# Interface changes in a nanobody against a stress-response A/B barrel protein

The target was a stress-response A/B barrel domain-containing protein from Bacillales.

Target sequence: MYEHIVLFKFKGNVTTEQKEEIIQTVKTFKDCIPGIIELSAGINVTEEIENMNGYSFGIRVTFQDEQASKDYFHHPLHQQFLQSVGGWIESVIVVDYPII

Starting nanobody, numbered sequentially along the chain: EVQLVESGGGVVQPGGSLRLSCAASGFTIDPAVMYWYRQAAGIERELIASINILEITKYVDSVKGRFTISRDNSENTMYLQMNSLRAEDTGLYYCAALSARRISPNTRILRKYWGQGTLVTVSS

Predicted complex (target, then binder):
Amino acid sequence: MYEHIVLFKFKGNVTTEQKEEIIQTVKTFKDCIPGIIELSAGINVTEEIENMNGYSFGIRVTFQDEQASKDYFHHPLHQQFLQSVGGWIESVIVVDYPII
Amino acid sequence: EVQLVESGGGVVQPGGSLRLSCAASGFTIDPAVMYWYRQAAGIERELIASINILEITKYVDSVKGRFTISRDNSENTMYLQMNSLRAEDTGLYYCAALSARRISPNTRILRKYWGQGTLVTVSS
């Protein structure tokens, strides 16, 4: 299995409602994009404010294998998602690792 | 290290055309999405067009049918063809790119990069 973790830092004018719309869109990926075992998305609610560095939103995708994660990146639904939210993004951290 | 440089701005009459270019350099990973923004005096920058790596395009309603975004991967350049220009199209036009840079074997940062802007003036 292969883990894909994404943390978002949004521009200051992005609302909770907009983040909730992202969650609903991303939830559809599990049923529409091949090779996704598990997926979650959520607003960062950490009390460790000093450790969040402005990253207020997360997406986690567990893929069947590394090839599924590469196919996900190029999938039209994922690409249209990046295009739609790109106006809101200041920064995104992506971490990929195999689950041993 | 990453640079975006806009060109092709100028003065045109209403109904005229311009073609803007955005030359991209210093990217180690091709940008996932590229954008055109415009900024009229005293107003926030507005996203007007975008294109992704699959060449799927999006436009705001005010430019739809008049403006065409495209990208040339061989020249690492994005274009905005602007037709039927109106006085309301006057402003500073910026290109932007959403792209990743690897910071460790397992970690990438995806950031939005900006050009300096090119001025478009539509006046009689």

All structures and effects on binding described here came from computation, and none was measured.

## 1. T107F and L110I

The first step combined T107F and L110I in the nanobody's CDR3 and was predicted to be neutral. Thr107 had rested against target Val95, and the larger phenylalanine reached Ile93 as well. Ile110 kept leucine's backbone hydrogen bond and packing with target Val92 and added contact with Val94. This wider hydrophobic coverage brought no net advantage, so the starting sequence remained the working design.

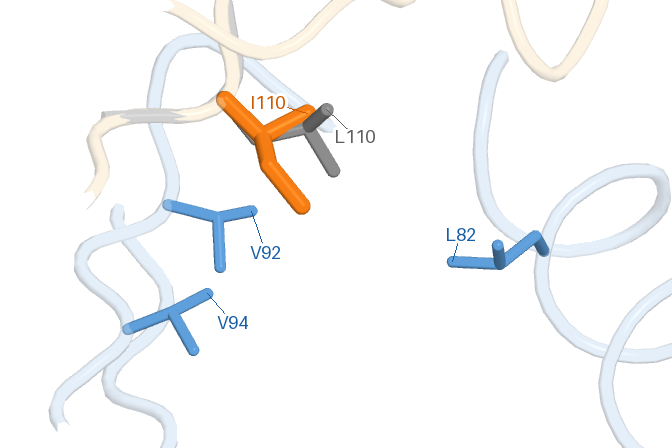
L110I is shown with the old side chain in gray, the new one in orange, and target Leu82, Val92 and Val94 in blue. In every panel, a dashed line is a polar contact in that particular model; the text goes by what most predictions agree on, which may be fewer bonds.

## 2. I56V

Shortening a CDR2 side chain with I56V left predicted affinity about the same. Valine, one carbon smaller than isoleucine, retained the backbone hydrogen bond to target Gln83 but no longer lay against Gln80. Binder Ile53 also lost its contact with target Phe73. Neither loss appeared costly here, but the change was not kept.

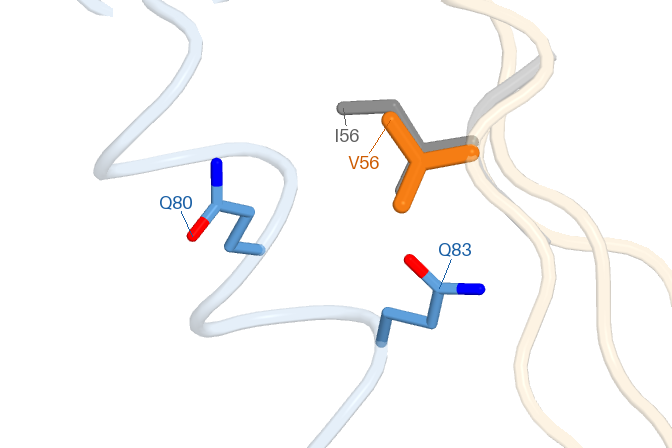
I56V is shown beside target Gln80 and Gln83.

## 3. L110I

Made alone, L110I came out ahead in the prediction. The main chain still paired with target Val92, while the side chain now met both Val92 and Val94. Isoleucine branches close to the backbone and favors extended conformations, which plausibly suited a segment running alongside a valine-rich target strand. Comparison with step 1 suggested that T107F had cancelled this benefit. L110I entered the working design.

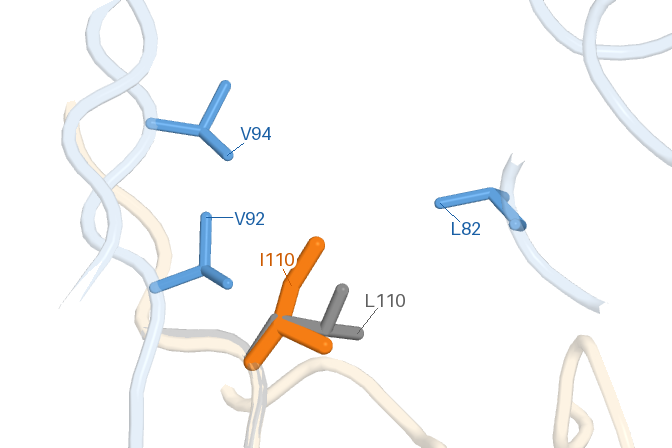
L110I is shown with target Leu82, Val92 and Val94.

## 4. I56V

With Ile110 in place, I56V was again predicted to be neutral. The shorter side chain gave up target Gln80, while the hydrogen bond to Gln83, made by the binder's backbone, persisted. The working design retained Ile56.

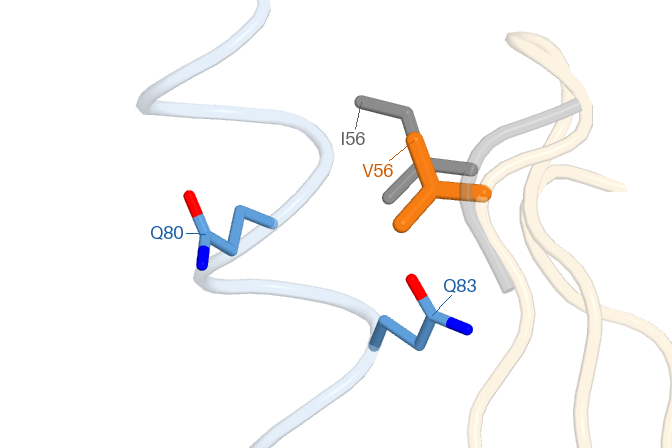
Target Gln80 and Gln83 are drawn around I56V.

## 5. N106D

The CDR3 change N106D was predicted to be strongly deleterious. Asn106 had hydrogen-bonded to the backbone of target Asp96, including a pairing of the two main chains. The variant could not be placed reliably on the target, so its contacts were unknown. Aspartate has nearly the shape of asparagine, but carries a negative charge and lacks the amide's hydrogen-bond donor. A neutral amide may therefore have fitted better beside the acidic Asp96, and Asn106 stayed.

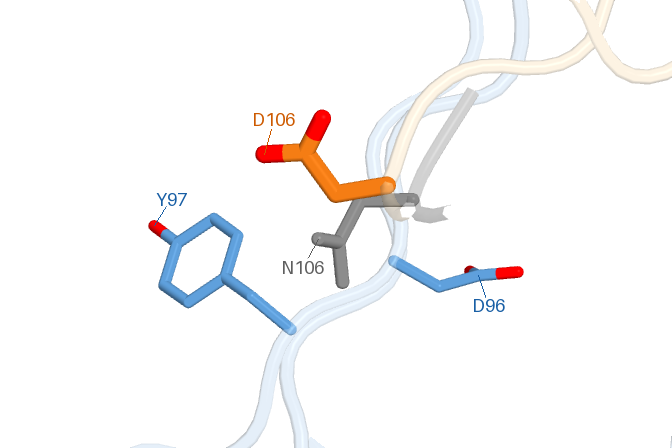
N106D is shown near target Asp96 and Tyr97.

## 6. K112L

Predicted affinity was much higher with K112L, near the end of CDR3. Lys112 had donated a hydrogen bond to the backbone of target Gly86, but had also held its positive charge close to target Lys11. Leucine only brushed target Lys11, Gly86, Gly87 and Ile89. Elsewhere, binder Tyr35 gained hydrogen bonds to the backbone of target Leu82 and Gln83, and binder Asn52 settled against target Gln79.

Because leucine itself made so little contact, the gain probably came from relieving charge repulsion and letting the other loops sit better on the target helix. K112L was carried forward.

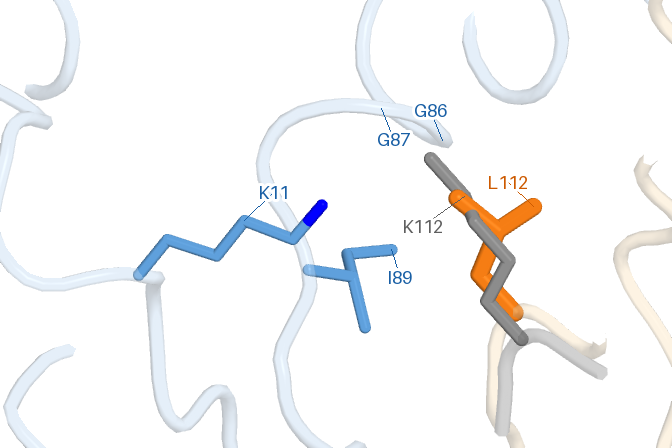
K112L is shown among target Lys11, Gly86, Gly87 and Ile89.

## 7. I56V

Applied to the design carrying Ile110 and Leu112, I56V ranked about level with it. Once more the backbone bond to target Gln83 survived and the contact with Gln80 disappeared. Binder Asn52 also lost its recent contact with target Gln79, suggesting that this contact had contributed little to the previous gain. The change was set aside.

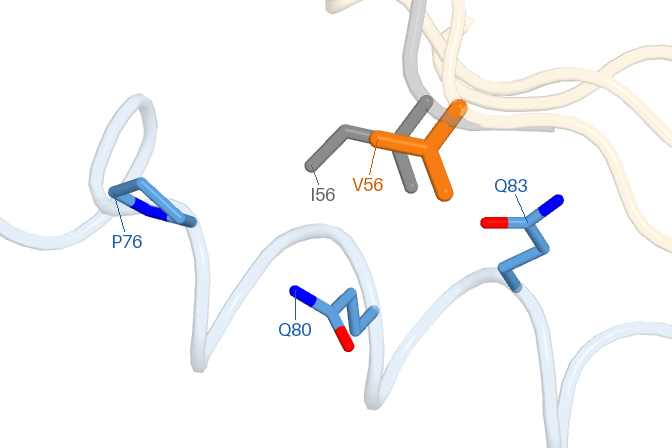
I56V is shown with target Pro76, Gln80 and Gln83.

## 8. R111S and L112D

Together, the adjacent CDR3 changes R111S and L112D came out behind in the prediction. Arg111 had leaned on target Ser91, whereas serine merely grazed Glu90. Asp112 formed a salt bridge with target Lys11 in place of leucine's light contacts. However, binder Tyr35 lost its hydrogen bonds to the target backbone, and binder Leu98 left target Gly86.

Pairing opposite charges apparently did not compensate for these losses, perhaps because a charged group must shed water to enter an interface. The two changes could not be judged separately, and neither was kept.

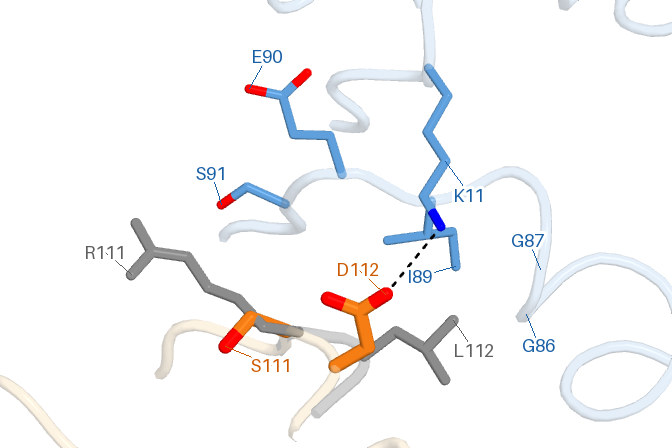
R111S and L112D are shown with target Lys11, Gly86, Gly87, Ile89, Glu90 and Ser91.

## 9. N52R

In CDR2, N52R ranked far lower than the working design. Asn52 had fitted against target Gln79 and Gln83, a helical turn apart, and had hydrogen-bonded to Gln83. No dependable arrangement of the complex emerged for the variant. A long, charged arginine may have been unable to occupy a site suited to a compact amide. Asn52 was retained.

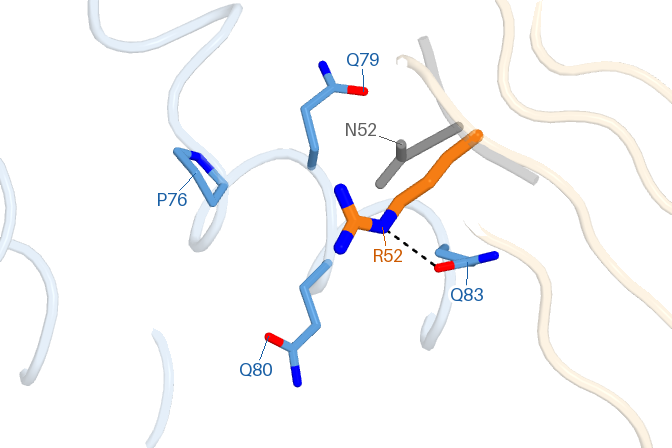
N52R is shown beside target Pro76, Gln79, Gln80 and Gln83.

## 10. S99A

Removing a CDR3 hydroxyl with S99A made no appreciable difference to predicted affinity. Neither serine nor alanine contacted the target consistently, in keeping with a position outside the binding surface. The working design was unchanged.

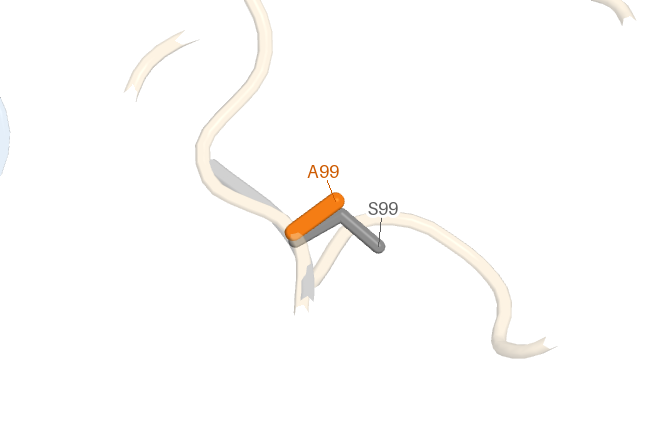
S99A is shown with no target residue close enough to be drawn.

## 11. P31K and S99A

Combining P31K in CDR1 with S99A was predicted to be beneficial. Pro31 had made no stable contact, and lysine only skimmed target Phe73, while Ala99 still had no regular partner. Binder Leu98 gained contact with target Ile89, and binder Val33 lost contact with target Leu82.

Since S99A alone had been neutral, the gain probably arose from P31K, either by itself or in concert with alanine. The contacts did not clearly explain it, although removing proline's rigid ring may have let CDR1 adjust. Both changes joined the working design.

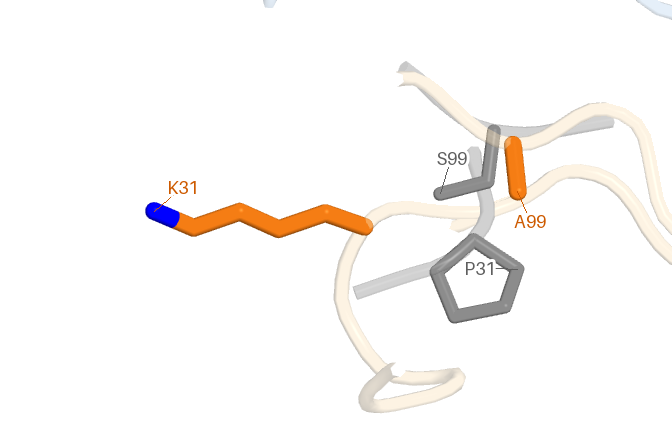
P31K and S99A are shown without target residues, none being near enough to draw.

## 12. N106R

The change N106R was expected to hurt binding considerably. Arginine preserved the main-chain bond between CDR3 and target Asp96 and also lay against that residue, but formed no salt bridge. Farther away, binder Tyr35 lost its bond to the backbone of target Gln83, and binder Leu98 lost contact with target Gly86.

Both a negative and a positive replacement had now ranked far lower, so simple charge matching with Asp96 could not account for this position. A small, neutral side chain may have helped CDR3 to seat properly. The working design kept asparagine.

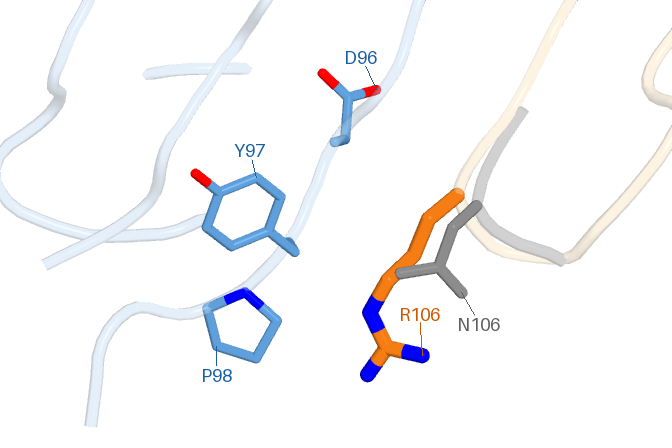
N106R is shown near target Asp96, Tyr97 and Pro98.

## 13. I53L

Exchanging isomers in CDR2 with I53L lowered predicted affinity. Both side chains lay against target Phe73 and Gln79, so the contacts offered no explanation. The different branch point may have altered the closeness of fit or the shape of the loop. Ile53 remained.

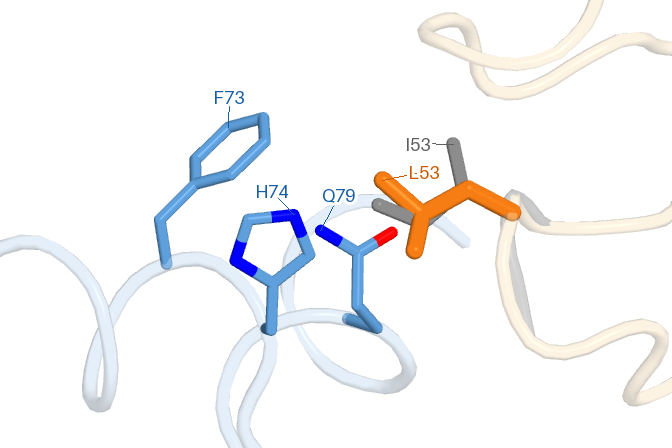
I53L is shown with target Phe73, His74 and Gln79.

## 14. L54D

At the next CDR2 position, L54D came out far behind in the prediction. Leucine had covered target Pro76 and Gln79, whereas aspartate made only glancing contact with these residues and His74. Binder Asn52 and Ile53 lost their contacts with target Gln79 and Phe73, respectively, although binder Val33 regained target Leu82. A short carboxylate was probably a poor partner for the nonpolar proline ring and loosened the surrounding loop. The change was discarded.

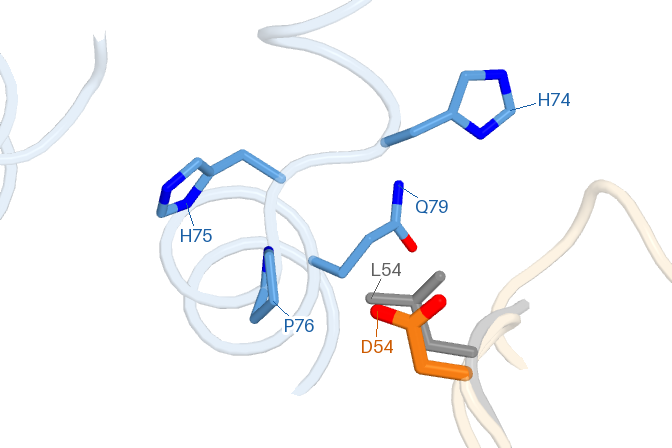
L54D is shown beside target His74, His75, Pro76 and Gln79.

## 15. Y35H and L54D

Pairing Y35H in CDR1 with L54D gave much lower predicted affinity than that of the working design. Histidine stayed against target Gly86 but lacked tyrosine's hydrogen bonds to the backbone of Leu82 and Gln83, presumably because of its shorter reach. Asp54 only just reached target His74 and Gln79, and binder Ser50, Asn52 and Ile56 each lost packing along the helix. Because L54D alone had carried a large penalty, the effect of Y35H remained uncertain. Neither change was adopted.

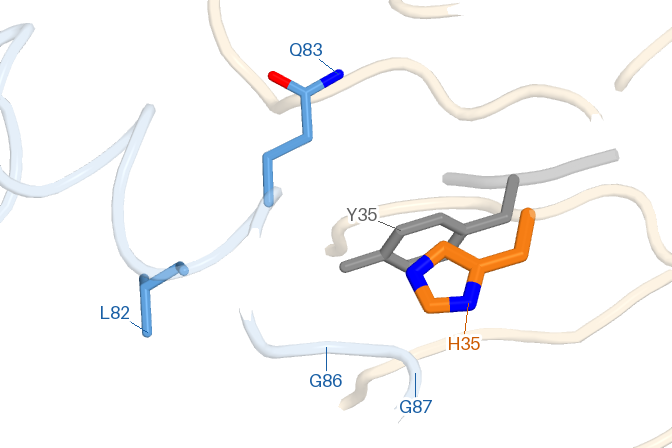
Y35H is shown with target Leu82, Gln83, Gly86 and Gly87.

## 16. K31I and I56T

The combination of K31I in CDR1 and I56T in CDR2 was predicted to be neutral. Like lysine, Ile31 made only marginal contact with target Phe73. Thr56 behaved as valine had, keeping the backbone bond to target Gln83 and releasing Gln80. Unless the changes offset each other, this suggested that the gain in step 11 owed more to losing proline than to acquiring a positive charge. Lys31 and Ile56 stayed in the working design.

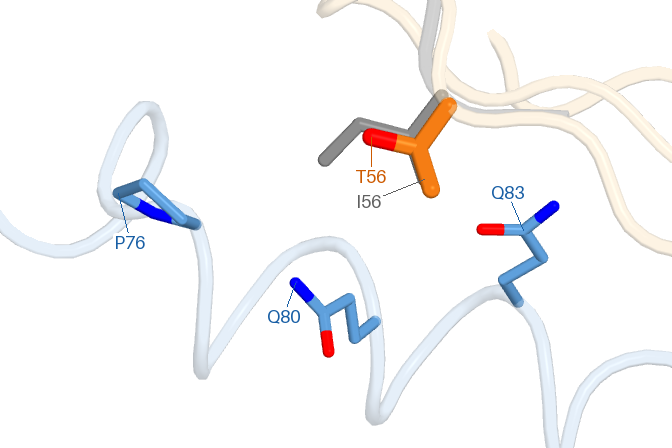
I56T is shown near target Pro76, Gln80 and Gln83.

## 17. R108I

With R108I in CDR3, the design ranked far lower. Arg108 had paired its backbone with target Val94, rested against that residue and formed a salt bridge with Asp96. Isoleucine kept only the backbone bond, and binder Asn52 lost contact with target Gln79. Arginine probably suited this site because its aliphatic stem could cover the valine while its charged tip reached the aspartate. It was retained.

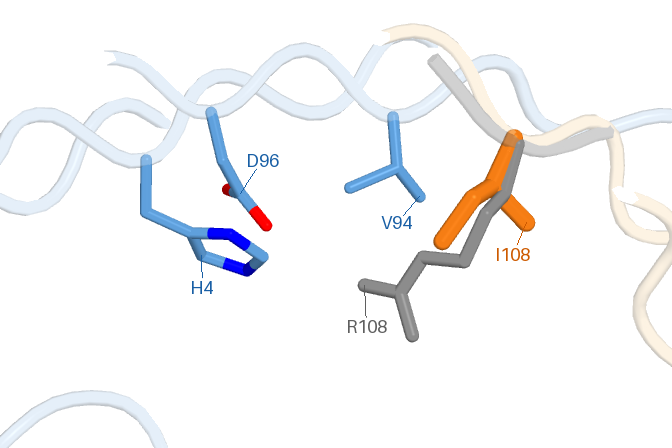
R108I is shown with target His4, Val94 and Asp96.

## The resulting design and the target's preferences

The best design carried P31K, S99A, L110I and K112L. It ranked far higher than the starting nanobody, and its interface was predicted with confidence.

Final sequence: EVQLVESGGGVVQPGGSLRLSCAASGFTIDKAVMYWYRQAAGIERELIASINILEITKYVDSVKGRFTISRDNSENTMYLQMNSLRAEDTGLYYCAALAARRISPNTRIIRLYWGQGTLVTVSS

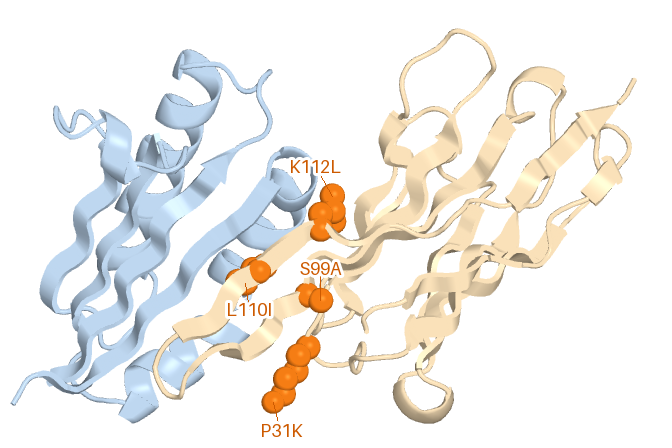
The whole final complex is shown with the target in pale blue, the binder in pale orange, and side chains that differ from the start as orange spheres.

Along the target strand, the predictions favored an extended CDR3, with binder positions 106, 108 and 110 pairing through their backbones with target Asp96, Val94 and Val92. Side chains mattered even where those bonds survived. The preferred residues were a neutral asparagine at 106, an arginine able to reach Asp96 at 108, and a branched, hydrophobic isoleucine at 110.

On the helical surface, the favored arrangement surrounded target Gln83 with hydrogen bonds from binder Tyr35, Ser50, Asn52 and the backbone of Ile56. It called for a compact amide at binder position 52 and nonpolar side chains at 53 and 54, with isoleucine against target Phe73 and leucine against Pro76. At the margins, the predictions preferred an uncharged leucine at binder position 112 and probably a residue other than proline at 31, while positions 56 and 99 tolerated the modest replacements tried.

The predictions argued against a positive charge beside target Lys11, charged replacements at binder positions 52, 54 and 106, and the loss of binder Arg108. An added contact or salt bridge was no guarantee of higher predicted affinity, particularly when interactions elsewhere in the interface were lost.